# A minibinder against FAD:protein FMN transferase

The target is FAD:protein FMN transferase from Micrococcales, possibly a single domain of it.

Target sequence: MSRGPADLPDPPPACPPPPYVAAYVRRLMGMPVSIHLRGPDPRSPRAVEAVGKAYDELARAEEIFSRWQPHSELSRLRRGELTLTACGPQMREVAALCAHYQQVTGGSFTAVLPDETTGEPSYDPTGLVKGWAVARAAGHLAAVGGHAYCLNAGGDLLVGGIDESPGGGRPWRLGIDDPDIPGRVAGVVELHAGALATSGCSARGAHLVDPATGRRERRRGSVSVIAPDIVEADAWATALFVGPAGLETSFLATPDRQVIRY

Starting minibinder, 75 residues: MDKEKKLKIYKLLEEVMLENFGIDADDISFEPIFSDDGDLDYILFYVKDSDGTEYSLIYDAEKDSFGNIILDSPN

The predicted pose of the binder on its target:
């Protein structure tokens, strides 16, 4: 008797969503960006509007910081058509954050990276822009009130708020993807508030540079960072993945930080 | 999405849930996410196990793999 793929059952029909949980997904910045809400009315018009504003914030960041659209402010800055002082306030804020994290990581984080085509040093803040944009977007989610939120941008997460639904107040349990085995969960972390950011060659692609050699980073594995602030978590995950061994001790001197290596 | 692709994605989901969490995927719902051009970008899956634990996972059509797993045990 022949039993081909037609003998397998169809997937079950969709179940109704739970009443105190909602999730949304969009493609932005070349990655899946999900927003999860837990609370008494996570699909209310107010909640939906806040999710829309959060996604609008991320889309605006993509427009400003696109390396590929010739009219973006970043592209114009990179070609020398604008000076930094002529750019808008978001570009200047990101540049200041990049300078800050370059300083505090001893150069292990840097926005001056070899160009993928020419190899020459070029300004590329995109390794920090994601965390910065997520922080701004999360402000709209926080404004809903009575809901906990998880904004997950390609595996870099910011969570906060308070779930006031019946049985609320449970932590987020966040899977960290295995850096080498697609679909495998390397670990699960619990978080009530704050950020979880992960860096590795497969997660970040070609923008990672070994600061000791100036060459593209090729090692396997990943570094995940937990911190109160997503910009800090994002920048330090990169710095700790590519940087020297002693750097982790410096980072962990500040309370409420964790480093998880896979 | 054609029937063969749907079945492959469903079987991959079952494998992911079994290998990571040791469970069968009993209650499954999903929402596909399409690009403006009509290409599948993602599928957001919700899985509920027999203990009432809920999982959300994202299937990435470009990578042909699952990730971004979040767990919730609401009683």
């Amino acid at each position: 008797m022949s039993r081909g793929p037609a003998d397998l059952p169809d997937p079950p029909p969709a179940c109704p969503p739970p009443p105190y949980v909602a999730a949304y997904v969009r493609r932005l910045m070349g990655m899946p960006v999900s927003i999860h809400l837990r609370g008494p009315d996570p699909r209310s018009p107010r909640a939906v509007e806040a999710v829309g504003k959060a996604y609008d914030e991320l889309a605006r960041a993509e427009e400003i910081f696109s390396r590929w659209q010739p009219h973006s402010e970043l592209s114009r800055l990179r070609r020398g058509e604008l000076t930094l002082t002529a750019c808008g306030p978001q570009m200047r804020e990101v540049a200041a954050l990049c300078a800050h994290y370059q300083q505090v990581t001893g150069g292990s984080f840097t926005a001056v990276l070899p160009d993928e085509t020419t190899g020459e040093p070029s300004y590329d803040p995109t390794g920090l822009v994601k965390g910065w944009a997520v922080a701004r977007a999360a402000g709209h989610l926080a404004a809903v009130g009575g809901h906990a939120y998880c904004l997950n941008a390609g595996g870099d997460l910011l969570v906060g708020g308070i779930d006031e639904s019946p049985g609320g107040g449970r932590p987020w349990r966040l899977g960290i993807d295995d850096p080498d085995i697609p679909g495998r969960v390397a670990g699960v972390v619990e978080l009530h508030a704050g950020a979880l950011a992960t860096s590795g060659c497969s997660a970040r692609g070609a923008h990672l540079v070994d600061p000791a050699t100036g060459r593209r980073e090729r090692r396997r594995g990943s570094v995940s960072v937990i911190a109160p602030d997503i910009v800090e978590a994002d920048a330090w995950a990169t710095a700790l993945f590519v940087g020297p061994a002693g750097l982790e001790t410096s980072f962990l001197a500040t309370p409420d930080r964790q480093v998880i290596r896979y | 999405m054609d029937k063969e692709k749907k079945l492959k994605i469903y079987k991959l989901l079952e494998e992911v849930m079994l290998e990571n969490f040791g469970i069968d995927a009993d209650d499954i719902s999903f929402e596909p996410i399409f690009s403006d051009d009509g290409d599948l970008d993602y599928i957001l899956f919700y899985v509920k196990d027999s203990d009432g634990t809920e999982y959300s996972l994202i299937y990435d059509a470009e990578k042909d793999s699952f990730g971004n797993i979040i767990l919730d045990s609401p009683n």

Structures and binding changes alike are computed rather than measured, reflecting how a prediction model judges each variant's interface.

## Binder strands 1 and 5 and the loop before strand 5

Round 1 makes the replacement S29E in the starting design, and the variant ranks about the same. S29, on binder strand 1, rests against target C15, whereas the longer, charged glutamate finds no lasting partner. The C15 contact therefore seems dispensable, and the starting design remains the parent.

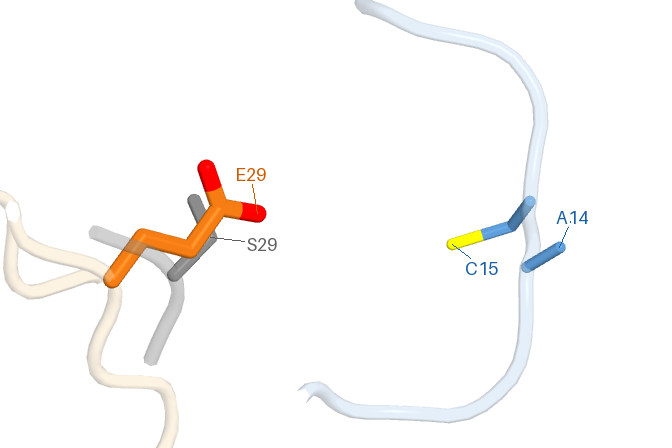
S29E is shown near target A14 and C15, with the old side chain gray, the new one orange and target residues blue. Only one of the repeated predictions is pictured each time, with dashes for its possible hydrogen bonds; some don't hold up in repeat predictions, and the text doesn't count them.

In round 2, L71I on binder strand 5 is expected to enhance affinity. Both residues form a backbone hydrogen bond with target R173 and lie against R173 and V188, so the contacts alone do not explain the gain. Isoleucine branches at its beta carbon and generally favors extended conformations, which may steady this strand pairing while keeping a hydrophobic group beside V188. The L71I variant becomes the parent.

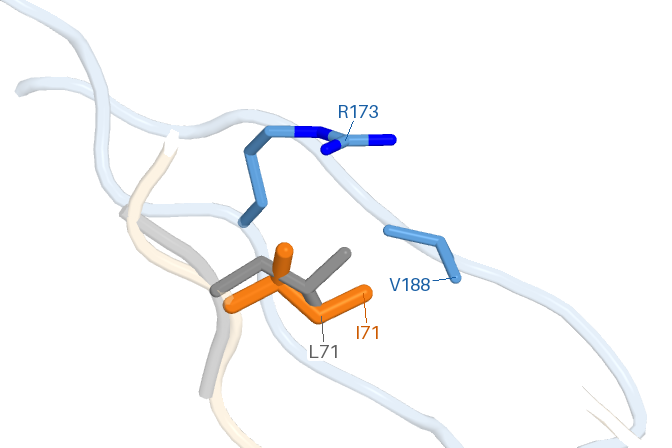
L71I is shown with target R173 and V188.

Round 3 introduces N68Y in the loop before strand 5, and the design ranks higher than its parent. The asparagine hydrogen-bonds to target D177 through its backbone. Tyrosine keeps that bond and also settles against target P32, G154 and G155. A proline ring and the exposed backbone of glycines make a good surface for a flat aromatic side chain, which plausibly accounts for the gain.

The binder also shifts. Its Y42 gains a hydrogen bond to the backbone of target M31, and its I58 meets target V25. Meanwhile, binder F66 loses its backbone bond to target G183, and binder E31 and I70 leave target V25 and L157, respectively. The benefit may owe something to this rearrangement. N68Y is carried forward with L71I.

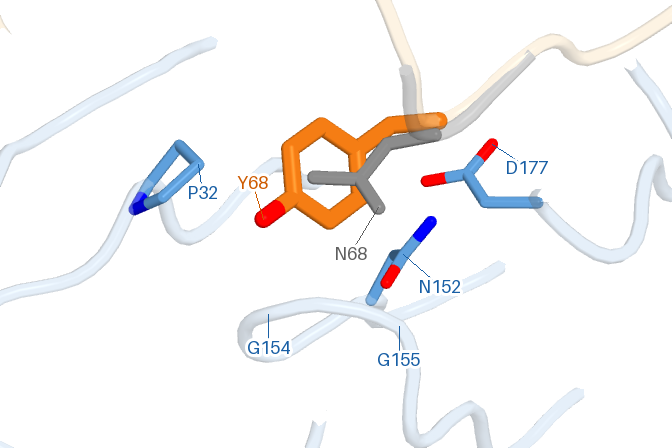
N68Y is shown among target P32, N152, G154, G155 and D177.

Round 4 returns to strand 1 with S29A, which leaves predicted affinity essentially unchanged. In this parent the serine only grazes target P12, and alanine has no persistent contact. Together with S29E, this suggests that position 29 contributes little. The parent keeps serine.

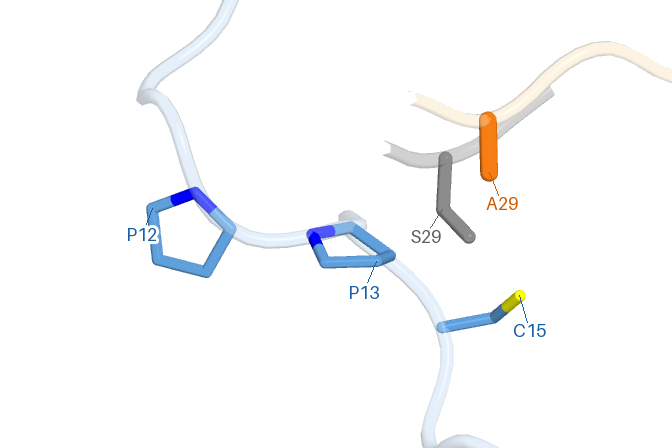
S29A is shown near target P12, P13 and C15.

## The binder's sheet and C-terminal tail

S65V, on strand 4, ranks level with the parent in round 5. Valine turns a glancing contact with target P182 into proper packing. Elsewhere, binder E19 gains a salt bridge to target R184, and binder Y42 trades its packing against target M31 for V25. These changes bring no net predicted benefit, so S65 stays.

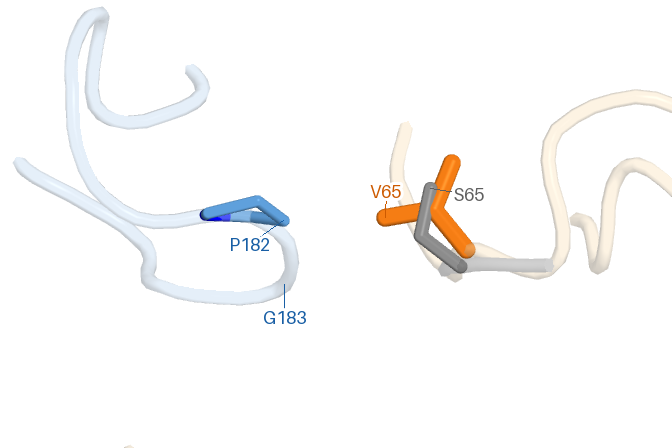
S65V is shown beside target P182 and G183.

Round 6 shortens a strand 1 side chain with I33V, and the ranking holds steady. Valine covers target V25 as isoleucine does, and the bridge from binder E19 to target R184 appears again. Isoleucine's extra carbon seems unnecessary for this hydrophobic contact, but removing it gains nothing, and the parent is retained.

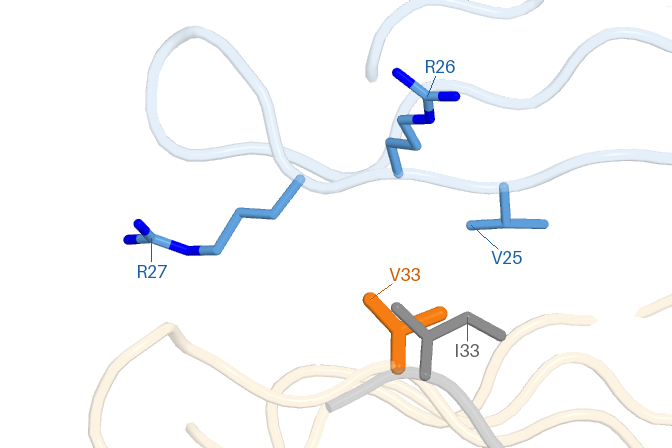
I33V is shown with target V25, R26 and R27.

No appreciable change in affinity is expected from S73D in round 7. The serine, in the binder's tail, brushes target R170 and R173, while aspartate forms a salt bridge with R173. The charges are complementary, but the cost of drawing them away from water may offset their attraction. The replacement is not kept.

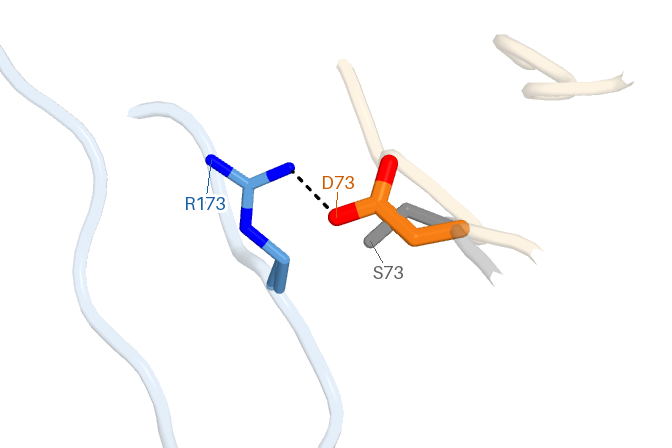
S73D is shown next to target R173.

Round 8 tests E31M on strand 1, which ranks alongside the parent. Glutamate makes only marginal contact with target A23, and methionine is similarly tentative with target S2, A23 and V25. The binder moves, bringing its K6 against target D7 and L8, with a hydrogen bond to the D7 backbone. The methionine apparently finds no snug hydrophobic site, and E31 stays.

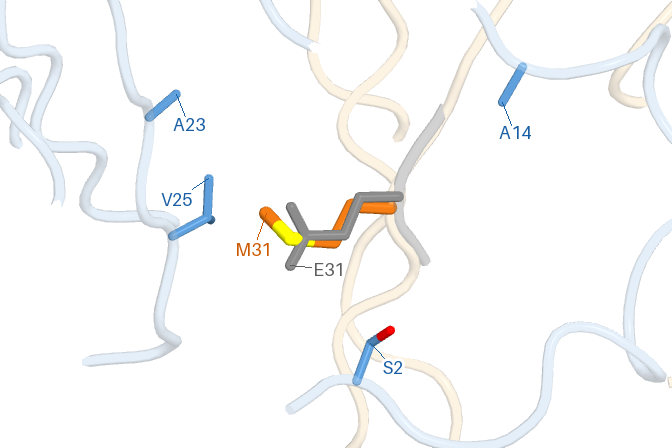
E31M is shown with target S2, A14, A23 and V25.

In round 9, Y46F on strand 2 is predicted to be neutral. Either ring lies against target A23, which suggests that the tyrosine hydroxyl adds little to this contact. The parent keeps Y46.

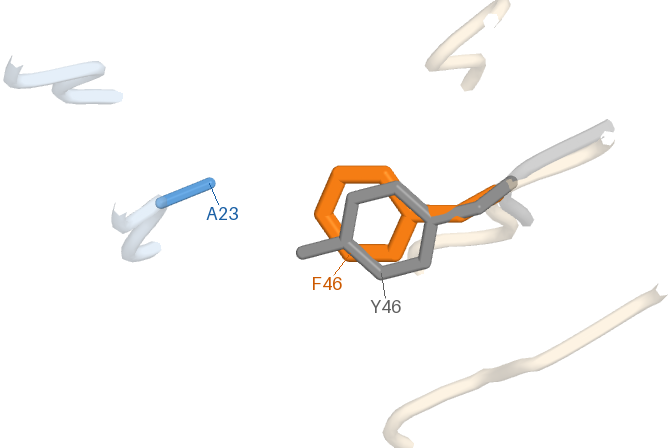
Y46F is shown beside target A23.

Round 10 places D72Y on strand 5, with little effect on the ranking. Aspartate forms salt bridges with target R38 and R170 and rests against R170. Tyrosine gives these up and leans on R38. As the pose adjusts, binder Y42 meets target V25, binder L44 meets target A23, and the backbone of binder S73 hydrogen-bonds to target R170. The new contacts may compensate for the lost charge pairs. D72 is retained.

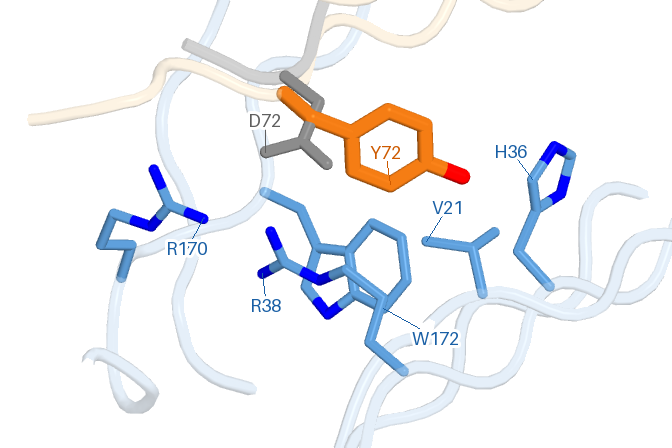
D72Y is shown among target V21, H36, R38, R170 and W172.

## Binder helix 1, strand 3 and the following loop

Round 11 reverses a charge on helix 1 with K3E, and predicted affinity stays about where it is. Neither side chain holds a contact with the target, which probably explains the indifference. The parent is unchanged.

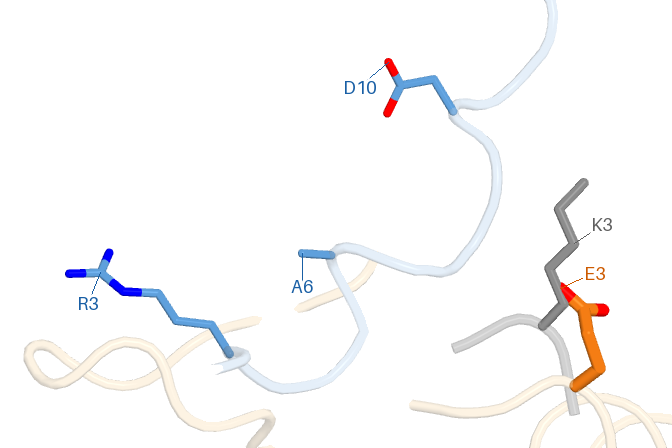
K3E is shown with target R3, A6 and D10.

E54M, on strand 3, earns much the same rank as the parent in round 12. Glutamate has no stable partner, and methionine just reaches target P18. Binder D27 comes to rest on target C15, and binder S29 hydrogen-bonds to that cysteine's backbone. These additions along a proline-rich stretch seem to count for little, and the replacement is dropped.

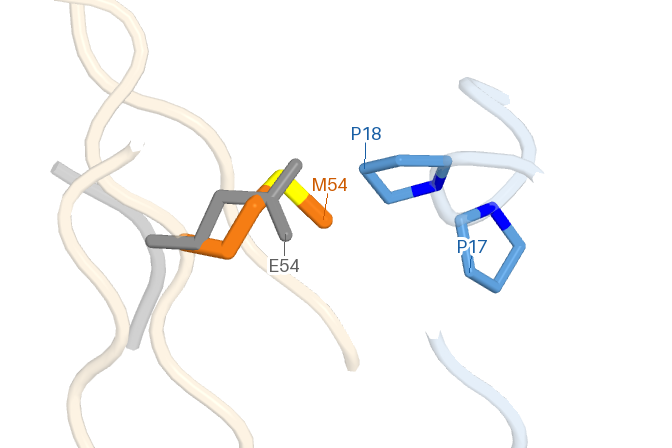
E54M is shown near target P17 and P18.

Round 13 makes E62D in the loop after strand 3, and expected affinity is comparable to the parent's. Glutamate skims target R27, whereas the shorter aspartate forms a salt bridge with it. As with S73D, an added charge pair from a loop does not lift the ranking, perhaps because water competes for both partners. E62 stays.

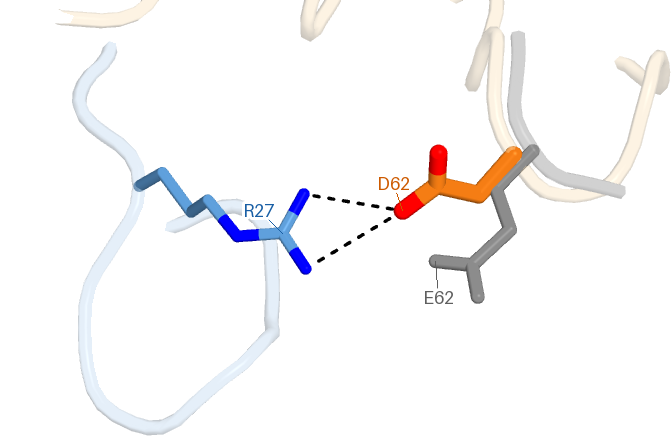
E62D is shown beside target R27.

## Binder strands 3 and 4 and the loop before strand 5

In round 14, I69Q is expected to reduce affinity sharply. This loop position keeps its backbone hydrogen bond with target G175 and its contact with target V185, but now presents a polar amide to the valine's hydrocarbon side chain. Losing that hydrophobic match is a likely cause. The binder also shifts: its Y42 loses the hydrogen bond to the backbone of target M31, while its Y46 gains one to the backbone of target A23. The parent keeps I69.

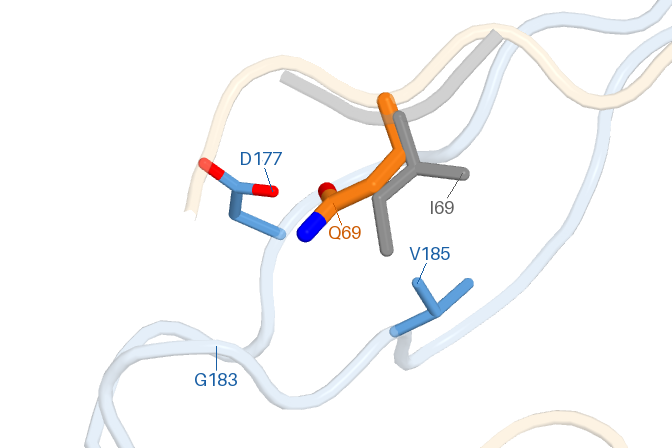
I69Q is shown with target D177, G183 and V185.

Round 15 revisits strand 3 with E54T, which ranks on a par with the parent. Neither residue engages the target steadily. Elsewhere, binder K6 meets target L8, binder F30 meets target P9, and binder E19 forms a salt bridge with target R184. Charged, hydrophobic and small polar side chains all fare alike at position 54, suggesting that it lies outside the important surface. E54 remains.

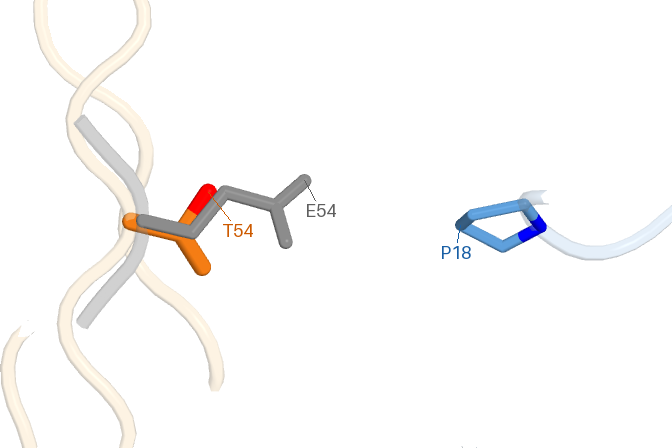
E54T is shown near target P18.

Round 16 adds a methyl group to strand 4 with G67A, and the variant ranks far lower. Glycine lightly touches target D177, while alanine has no lasting contact. The pose changes, and binder Y42 loses both its packing and its hydrogen bond with target M31. New contacts from binder Y42 to target V25 and from binder E19 to target R184 do not rescue the design.

The glycine's own contact is too faint to explain so large a drop. It may permit a backbone shape or close approach that alanine cannot, helping to position binder Y68 and I69. G67 is retained.

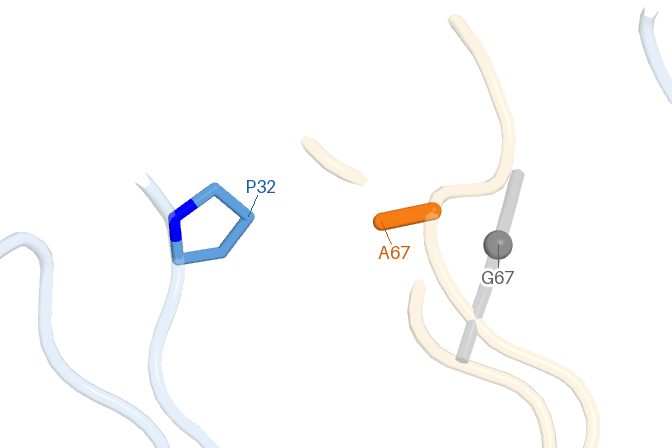
G67A is shown near target P32, with the old binder laid onto the new pose.

## The whole interface

The best design is the parent established in round 3, carrying L71I and N68Y. It ranks far higher than the starting design, and its interface is predicted with confidence.

Final sequence: MDKEKKLKIYKLLEEVMLENFGIDADDISFEPIFSDDGDLDYILFYVKDSDGTEYSLIYDAEKDSFGYIIIDSPN

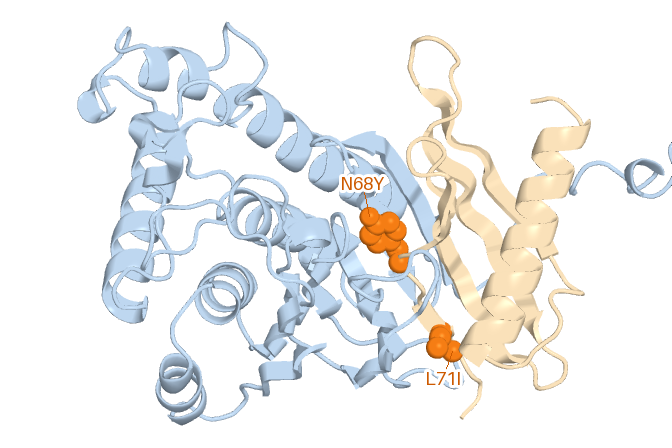
The final complex is shown with the target pale blue, the binder pale orange and the side chains that differ from the start as orange spheres.

The predictions favor an interface built around binder positions 67 to 71, whose backbone hydrogen-bonds to target D177, G175 and R173. They prefer glycine at 67, an aromatic tyrosine at 68 against target P32, G154 and G155, a hydrophobic residue at 69 against target V185, and isoleucine over leucine at 71 beside target V188.

Other modelled contacts support this segment, although no replacement tests them. Binder I70 lies against target H36, W172 and L174, and binder N20 hydrogen-bonds to the backbone of target G183 and V185. Binder Y42 covers target R27, M31 and P32. Its hydrogen bond to M31 appears with N68Y and vanishes in both large losses, so it may mark the preferred pose.

There is more freedom over target V25 and A23, where binder position 33 accepts isoleucine or valine and position 46 accepts tyrosine or phenylalanine. Position 72 tolerates aspartate or tyrosine beside target R38. Extra salt bridges from binder loops and replacements at loosely engaged positions bring no expected gain in affinity. What the predictions most clearly advise against is a polar side chain such as glutamine at 69, or even the added methyl of alanine at 67.